Researcher: A tyrosine sits on a loop of our target, a metal-sulfur cluster assembly factor from Halobacteria, in a site that also includes acidic and hydrophobic residues. The binder is an 80-residue helical minibinder.

Target sequence: MSSTSGPDDPATQIAAAGPVEKAVWEALRTVEDPELPVSIVDLGLVYDVSAEDGEVTIDITLTYSGCPARDLIVMDVEKAVQAVPEVKTIDTNIVHSPPWSFERVTDRGRRHLNQHGLAVPGDEAAHEPDCH

Starting binder: SAAELRRAARAAVRHARLFIEFFRRRGDRRREARYRRILRFVERHRDDPNLSPADAAELRDITRFFAIIGEAAPRPARLR

In silico complex, binder last:
């Protein structure tokens, strides 16, 4: 494994990704966290996506690592990714290092939390952050 | 420490109840049920003198989760 720092943000990884990996990232965007109503991509839970010859490996973390949440998110991930035509096998790994933190939530994820009426951590007192 | 975990678990109970009510009001039955399950786990185990290492780890993860998203907890429309 790399000796570099933690995983890059999704946009950076997608920019460098091949076509199958990009399609997998798009499929993962449809998967919502079971505790928070935001895509696992926008919550920063997807740490890595790699694909080789139709063999896809996905490293994800959890905002909360309870057993029922783990099963649900893995099932949803595999269902979404199996729909990508080039995918033959999926290996979904739950990783715990680095631990998830709010800093990994994308700007879009923060706006989605706010749109649902949830306070955005670190964005003091903003309960309706955007004008529209 | 056990005392720190108990204190954090008490905060987790408060936050779980806020999220239960938040998702109940919005009709999000699945997330409401998820937080009810979390609440039940915390209430069952926070005072357990024979907490298994696995249950202690899960309780600690739950308290860490709520410590991270505690400021994301649903805010009531201005209380007065």
């Amino acid at each position: 494994m790399s000796s570099t720092s933690g995983p890059d943000d999704p946009a950076t990884q997608i920019a460098a990704a091949g076509p199958v990996e990009k399609a997998v990232w798009e499929a993962l965007r449809t998967v919502e966290d079971p505790e928070l109503p935001v895509s696992i991509v926008d919550l920063g839970l997807v740490y890595d996506v790699s694909a080789e010859d139709g063999e896809v490996t996905i490293d994800i973390t959890l905002t909360y690592s309870g057993c029922p949440a783990r099963d649900l998110i893995v099932m949803d991930v595999e269902k979404a990714v199996q729909a990508v035509p080039e995918v033959k096998t999926i290996d979904t790994n739950i990783v715990h290092s680095p631990p998830w933190s709010f800093e990994r939530v994308t700007d879009r994820g923060r706006r989605h939390l706010n749109q649902h009426g949830l306070a955005v951590p670190g964005d003091e007192a903003a309960h309706e952050p955007d004008c529209h | 420490s056990a005392a720190e975990l108990r204190r954090a678990a008490r905060a987790a109970v408060r936050h779980a109840r806020l999220f239960i009510e938040f998702f109940r009001r919005r009709g999000d039955r699945r997330r409401e049920a998820r937080y009810r399950r979390i609440l039940r786990f915390v209430e069952r185990h926070r005072d357990d003198p024979n907490l298994s290492p696995a249950d202690a780890a899960e309780l600690r993860d739950i308290t860490r989760f709520f410590a991270i998203i505690g400021e994301a907890a649903p805010r009531p429309a201005r209380l007065r």

How do they meet?

Modeller: Binder helix 1 faces target P37 and H116 to L118, helix 2 meets the target's acidic loop from E32 to P37, and helix 3 runs past target Y64 and W100. The binder's tail loop lies by target A119. The structures are computed, and every outcome comes from comparing predicted interfaces, with nothing measured. Each step is judged against the parent sequence, the best design so far.

Researcher: Is the binder with R to L at position 31 expected to keep, gain or lose binding?

Modeller: It is likely to lose binding. On helix 2, R31 forms a salt bridge with target E32, hydrogen-bonds to the D33 backbone and lies against E35, L36 and P37. Leucine's side chain cannot make those polar links, which may be why the variant has no reliable placement.

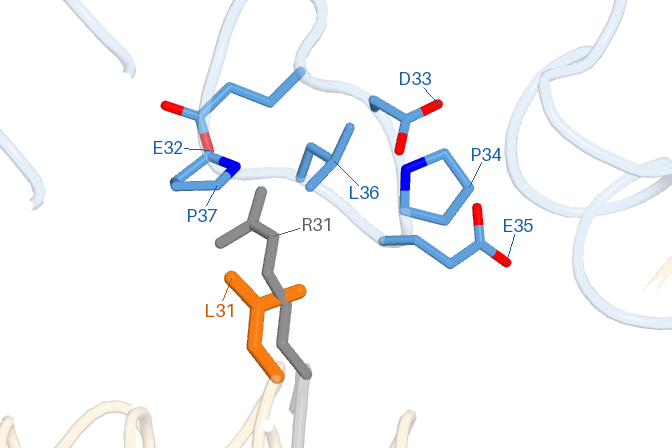
R to L at position 31, with the old side chain gray, the new one orange and target E32 to P37 blue. Here and below, any dashes link polar atoms that lie close in one sampled model; some don't hold up in repeat predictions, and the text doesn't count them.

Researcher: With F to R at position 23, does the binder hold on as well as before?

Modeller: No, it is predicted to hold on far less well. F23, on helix 1, rests against target P37, and the variant's position is uncertain. An aromatic face probably suits the proline ring better than a flexible, charged chain does.

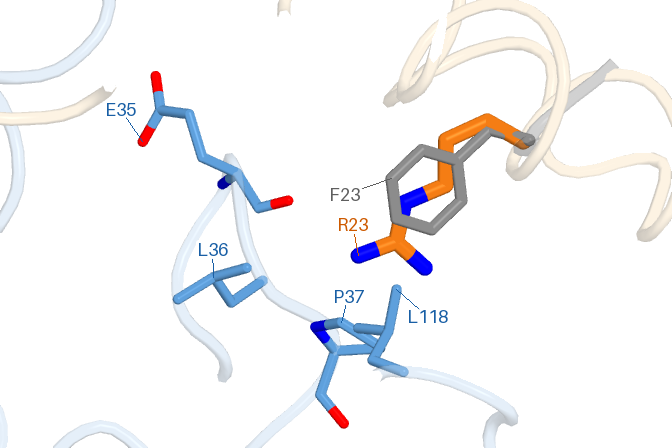
F to R at position 23 near target P37 and L118, with the variant laid onto the earlier design's pose.

Researcher: Does F to L at position 23 give a poorer binder than the parent sequence?

Modeller: Yes, a far poorer one in the prediction, with no dependable docking. Leucine is hydrophobic too, so the contact with target P37 seems to need phenylalanine's size or flat ring.

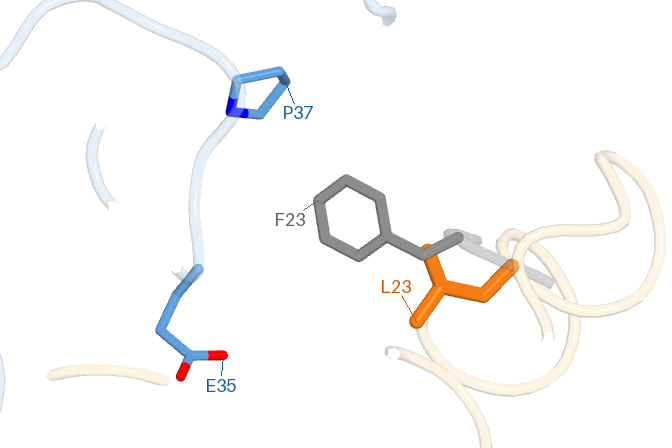
F to L at position 23, beside target E35 and P37.

Researcher: Would R to V at position 31, with R to N at position 34, make the binder better?

Modeller: Probably not; it looks worse. These arginines form salt bridges with target E32 and E35, respectively, and the variant cannot be placed with confidence. Losing positive charge beside an acidic loop is a plausible cause, though each mutation's share is unknown.

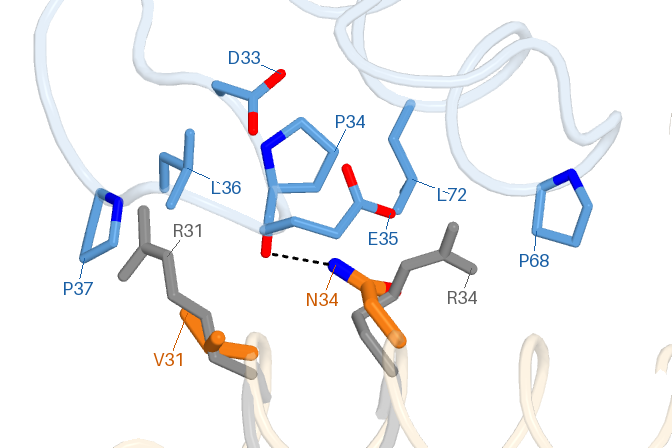
R to V at position 31 and R to N at position 34, by target D33 to P37.

Researcher: Would E to Y at position 71 strengthen the binder's grip?

Modeller: No, predicted binding stays roughly where it is. Either residue, at the end of helix 3, leans on target P121, so the ring finds no new partner. Binder F22 also loses contact with target G117.

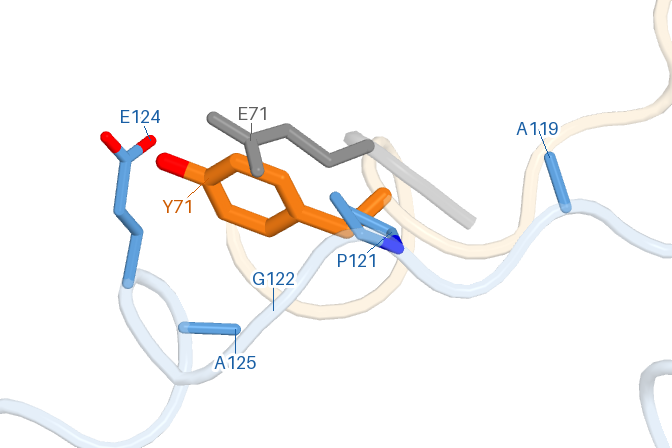
E to Y at position 71, near target A119, P121 and E124.

Researcher: Should I expect D to E at position 61 to keep, gain or lose binding?

Modeller: It is likely to keep it. Both acids hydrogen-bond from helix 3 to target S65, and the extra length appears to add nothing. The starting design remains the parent sequence.

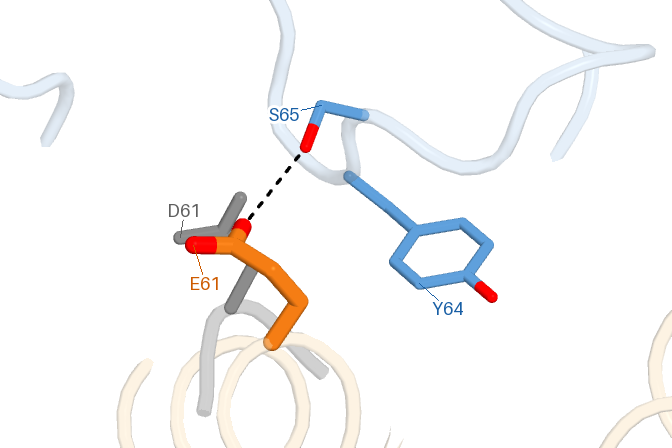
D to E at position 61, beside target Y64 and S65.

Researcher: Does the binder hold on as well with A to M at position 72?

Modeller: Yes, and even better, by prediction. In the tail loop, A72 touches target P121 and shares a backbone hydrogen bond with A119. Methionine instead reaches target L36, F102 and L113, a hydrophobic cluster that probably suits its long, flexible chain. Binder R31 also gains a hydrogen bond to the target's L36 backbone. This mutation is carried forward.

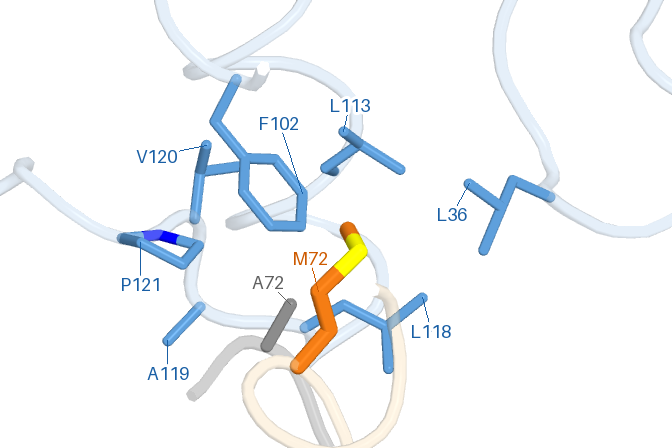
A to M at position 72, among target L36, F102, L113 and A119.

Researcher: Does E to M at position 71 give a poorer binder than this new parent sequence?

Modeller: No, an equivalent one as modelled. Methionine keeps target P121 and adds F102, while binder R34 and D61 lose packing against target E35 and Y64. The changes may offset each other.

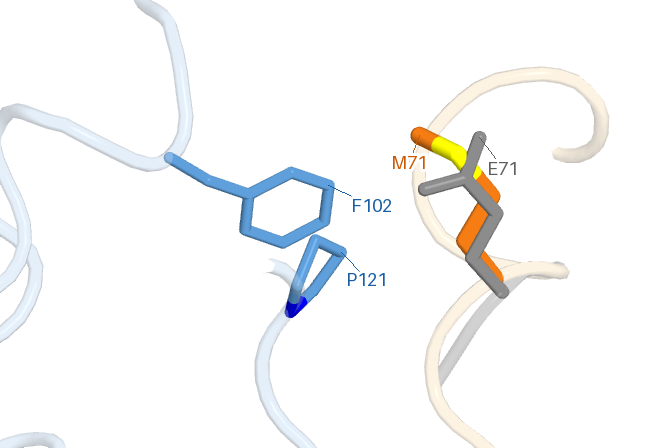
E to M at position 71, beside target F102 and P121.

Researcher: Would F to T at position 65 improve the binder?

Modeller: Probably not; it looks worse. From helix 3, F65 spans target E35 and Y64. Threonine still touches Y64 and adds a hydrogen bond to it, but no longer reaches E35. That bond apparently cannot replace the ring's broad coverage.

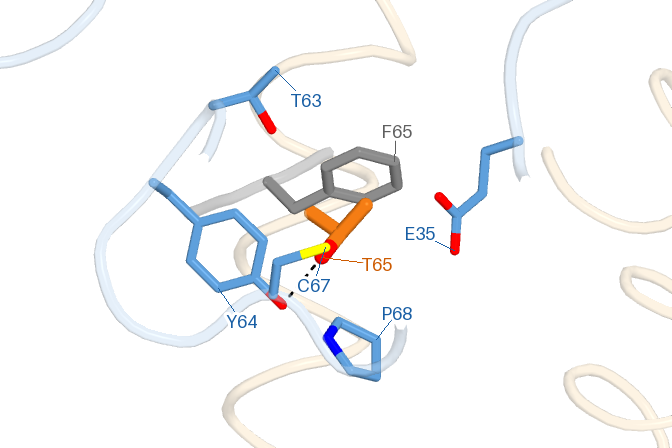
F to T at position 65, near target E35, T63 and Y64.

Researcher: Would I to K at position 38 tighten the grip?

Modeller: Yes, it strengthens predicted binding. In the parent sequence, I38 on helix 2 has no consistent partner. Lysine lies along target E35 and forms a salt bridge with it, which probably outweighs binder R34 losing its packing there. K38 joins M72 in the parent sequence.

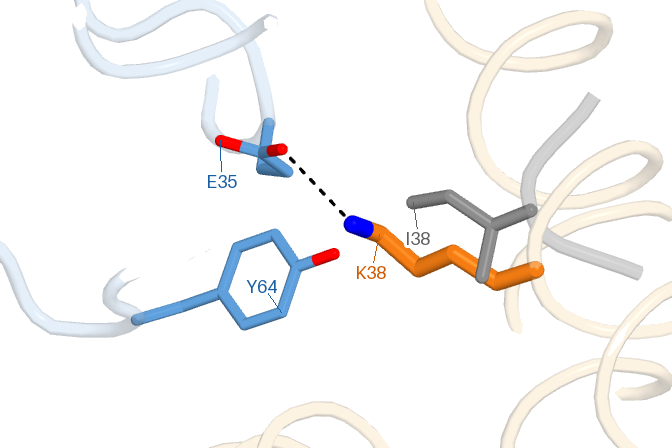
I to K at position 38, beside target E35 and Y64.

Researcher: On this background, is F to L at position 23 expected to keep, gain or lose binding?

Modeller: It is likely to lose a great deal, as before. Leucine fails to maintain the ring's contact with target P37, and binder K38 stops packing against target E35. The improvements elsewhere do not seem to make F23 dispensable.

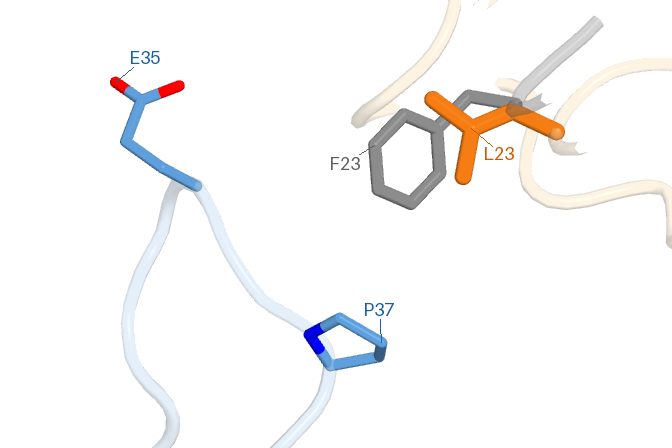
F to L at position 23, with target E35 and P37.

Researcher: With I to G at position 69, does the binder still hold on as well?

Modeller: No, its computed hold is much weaker. I69, on helix 3, nestles among target L36, T63, W100 and F102. Glycine keeps none of those contacts, and binder I68 and R75 lose target W100 and A119. The mutation probably leaves a hydrophobic gap and may also loosen the helix.

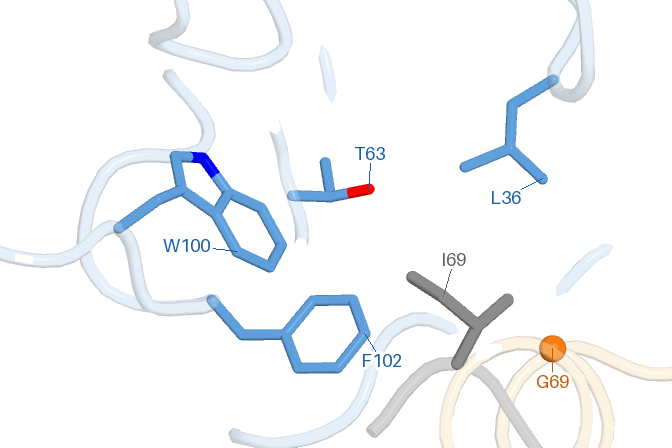
I to G at position 69, among target L36, T63, W100 and F102.

Researcher: Is the variant with I to F at position 68 and M to K at position 72 a poorer binder?

Modeller: Yes, it is predicted to be much poorer. F68 keeps isoleucine's contacts with target W100 and F102 and adds T63. K72 only grazes target F102 and P121, giving up methionine's hydrophobic packing. A charge probably fits that cluster badly, but neither mutation is tested alone.

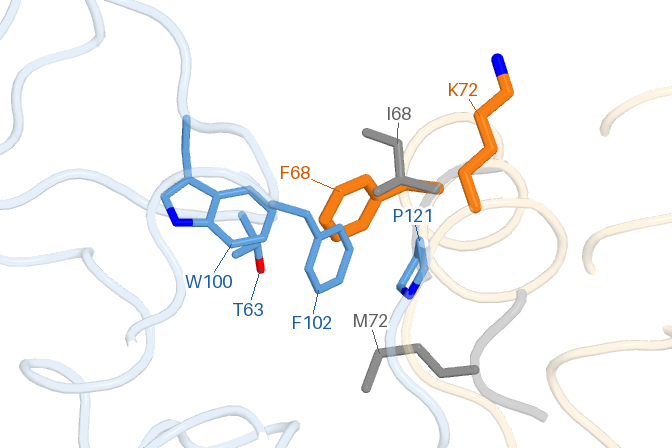
I to F at position 68 and M to K at position 72 near target W100, F102 and P121, with the old binder laid onto the new pose.

Researcher: Would A to R at position 73 make the binder better?

Modeller: Probably not; it looks unchanged. In the tail loop, A73 only brushes target A119, while arginine makes a backbone-to-backbone hydrogen bond with it. That bond alone seems insufficient, and the mutation is not kept.

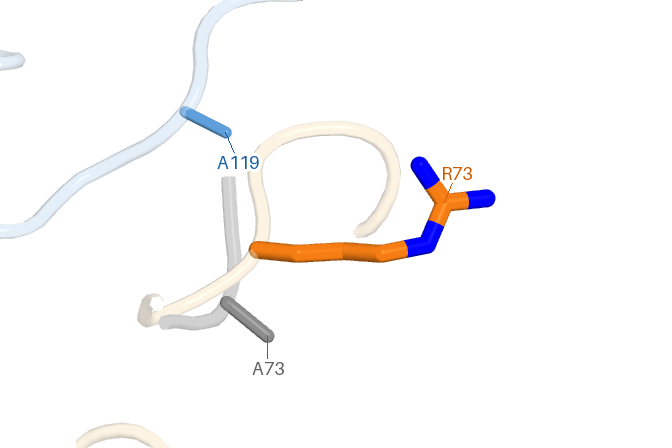
A to R at position 73, beside target A119.

Researcher: Would M to A at position 72 strengthen the grip?

Modeller: No, it weakens the modelled grip. Alanine recovers the backbone bond to target A119 and touches F102, but loses L36 and L113. This reversal supports the idea that reaching into the cluster matters.

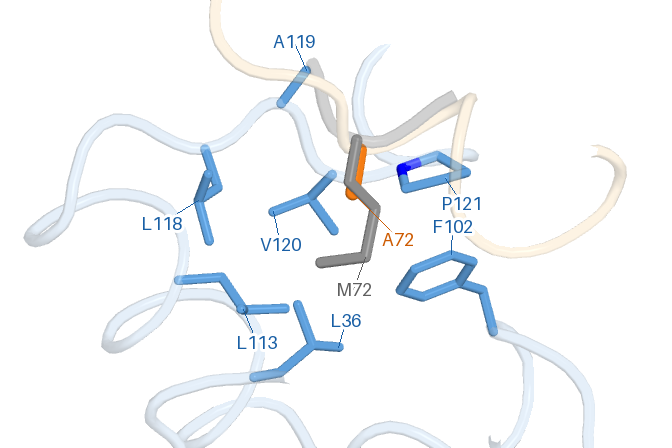
M to A at position 72, among target L36, F102, L113 and A119.

Researcher: Is R to Y at position 31 expected to keep, gain or lose binding?

Modeller: It is likely to lose heavily. Tyrosine preserves much of arginine's contact with the acidic loop, but the salt bridge to target E32 becomes a hydrogen bond, and the bond to the P34 backbone goes. Lost charge may matter, yet binder R30 and R34 pick up those very interactions, so the contacts do not explain so large a drop.

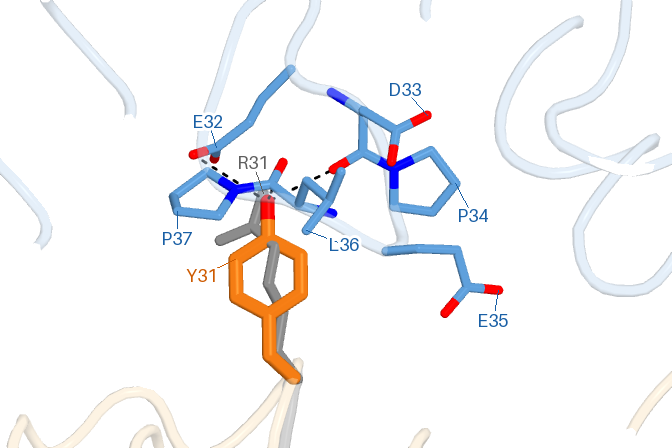
R to Y at position 31, along target E32 to P37.

Researcher: Does the binder hold on as well with D to L at position 61?

Modeller: Yes, just as well in the prediction. Aspartate touches target Y64 and hydrogen-bonds to S65, whereas leucine merely skims G66. With glutamate also tolerated, this position seems to contribute little. The parent sequence keeps D61.

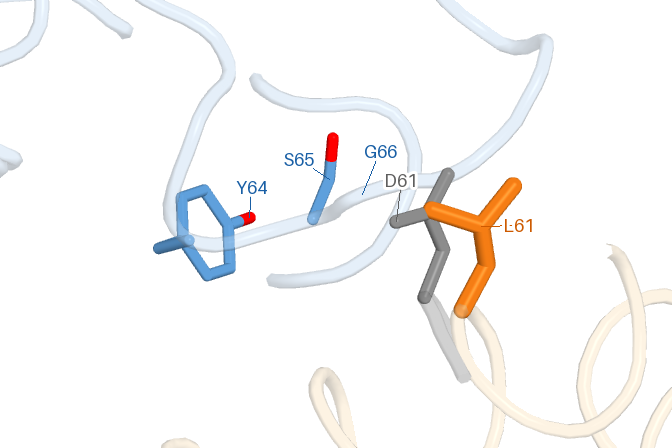
D to L at position 61, near target Y64, S65 and G66.

Researcher: Does K to N at position 38 give a poorer binder than the parent sequence?

Modeller: Yes, a poorer one as computed. Short, neutral asparagine loses the salt bridge to target E35 and scarcely reaches it or Y64. Since isoleucine also trails lysine, a positive charge on a long chain is probably what helps.

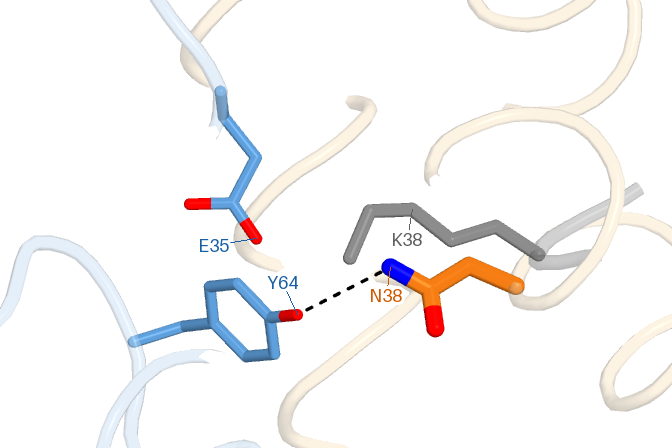
K to N at position 38, beside target E35 and Y64.

Researcher: Would A to R at position 73, together with P to L at position 74, improve the binder?

Modeller: Probably, yes. R73 again turns a faint contact with target A119 into a backbone hydrogen bond. Where P74 hardly meets target G117, leucine settles against L118, and binder M72 also gains target A119. Since R73 alone changes little, the leucine appears to make the difference, perhaps through hydrophobic contact and a freer backbone, though it may need R73 beside it. Both mutations are kept.

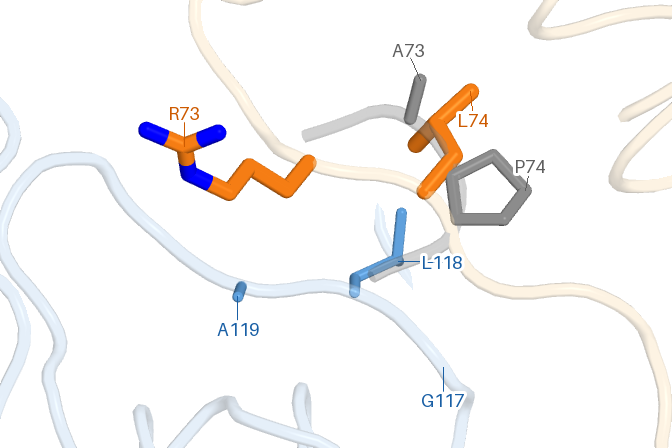
A to R at position 73 and P to L at position 74, by target G117, L118 and A119.

Researcher: Which design is best overall?

Modeller: The one carrying K38, M72, R73 and L74. It is predicted to bind far better than the starting design, and its interface is modelled with confidence.

Final binder: SAAELRRAARAAVRHARLFIEFFRRRGDRRREARYRRKLRFVERHRDDPNLSPADAAELRDITRFFAIIGEMRLRPARLR

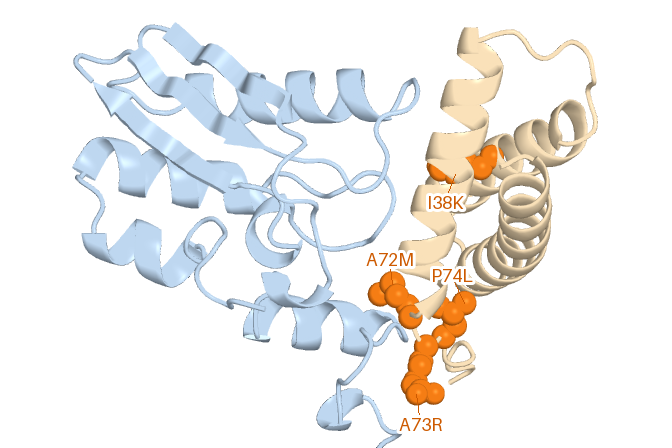
The whole final complex, with the target pale blue, the binder pale orange and side chains that differ from the start as orange spheres.

Researcher: What does this target want from a binder?

Modeller: At the target's acidic loop, the predictions favor long, positive side chains: binder R31 for target E32 and the nearby backbone, and binder K38 for target E35. The neutral alternatives tried fare worse. They also favor binder F23 against target P37 and binder F65 across target E35 and Y64, where the non-aromatic replacements fall short.

At the hydrophobic patch around target L36, F102 and L113, they favor a long nonpolar residue such as methionine at binder position 72. Isoleucine at binder position 69 is strongly preferred to glycine, although it is not among the final model's steady contacts. In the tail, they favor binder L74 on target L118, alongside R73's backbone bond to target A119.

Binder positions 61 and 71 accept the substitutions tried without benefit. The predictions argue against removing positive charge from the residues facing the acidic loop, giving up the rings at binder positions 23 and 65, and shrinking the side chains at the hydrophobic patch or, less certainly, putting a charge there.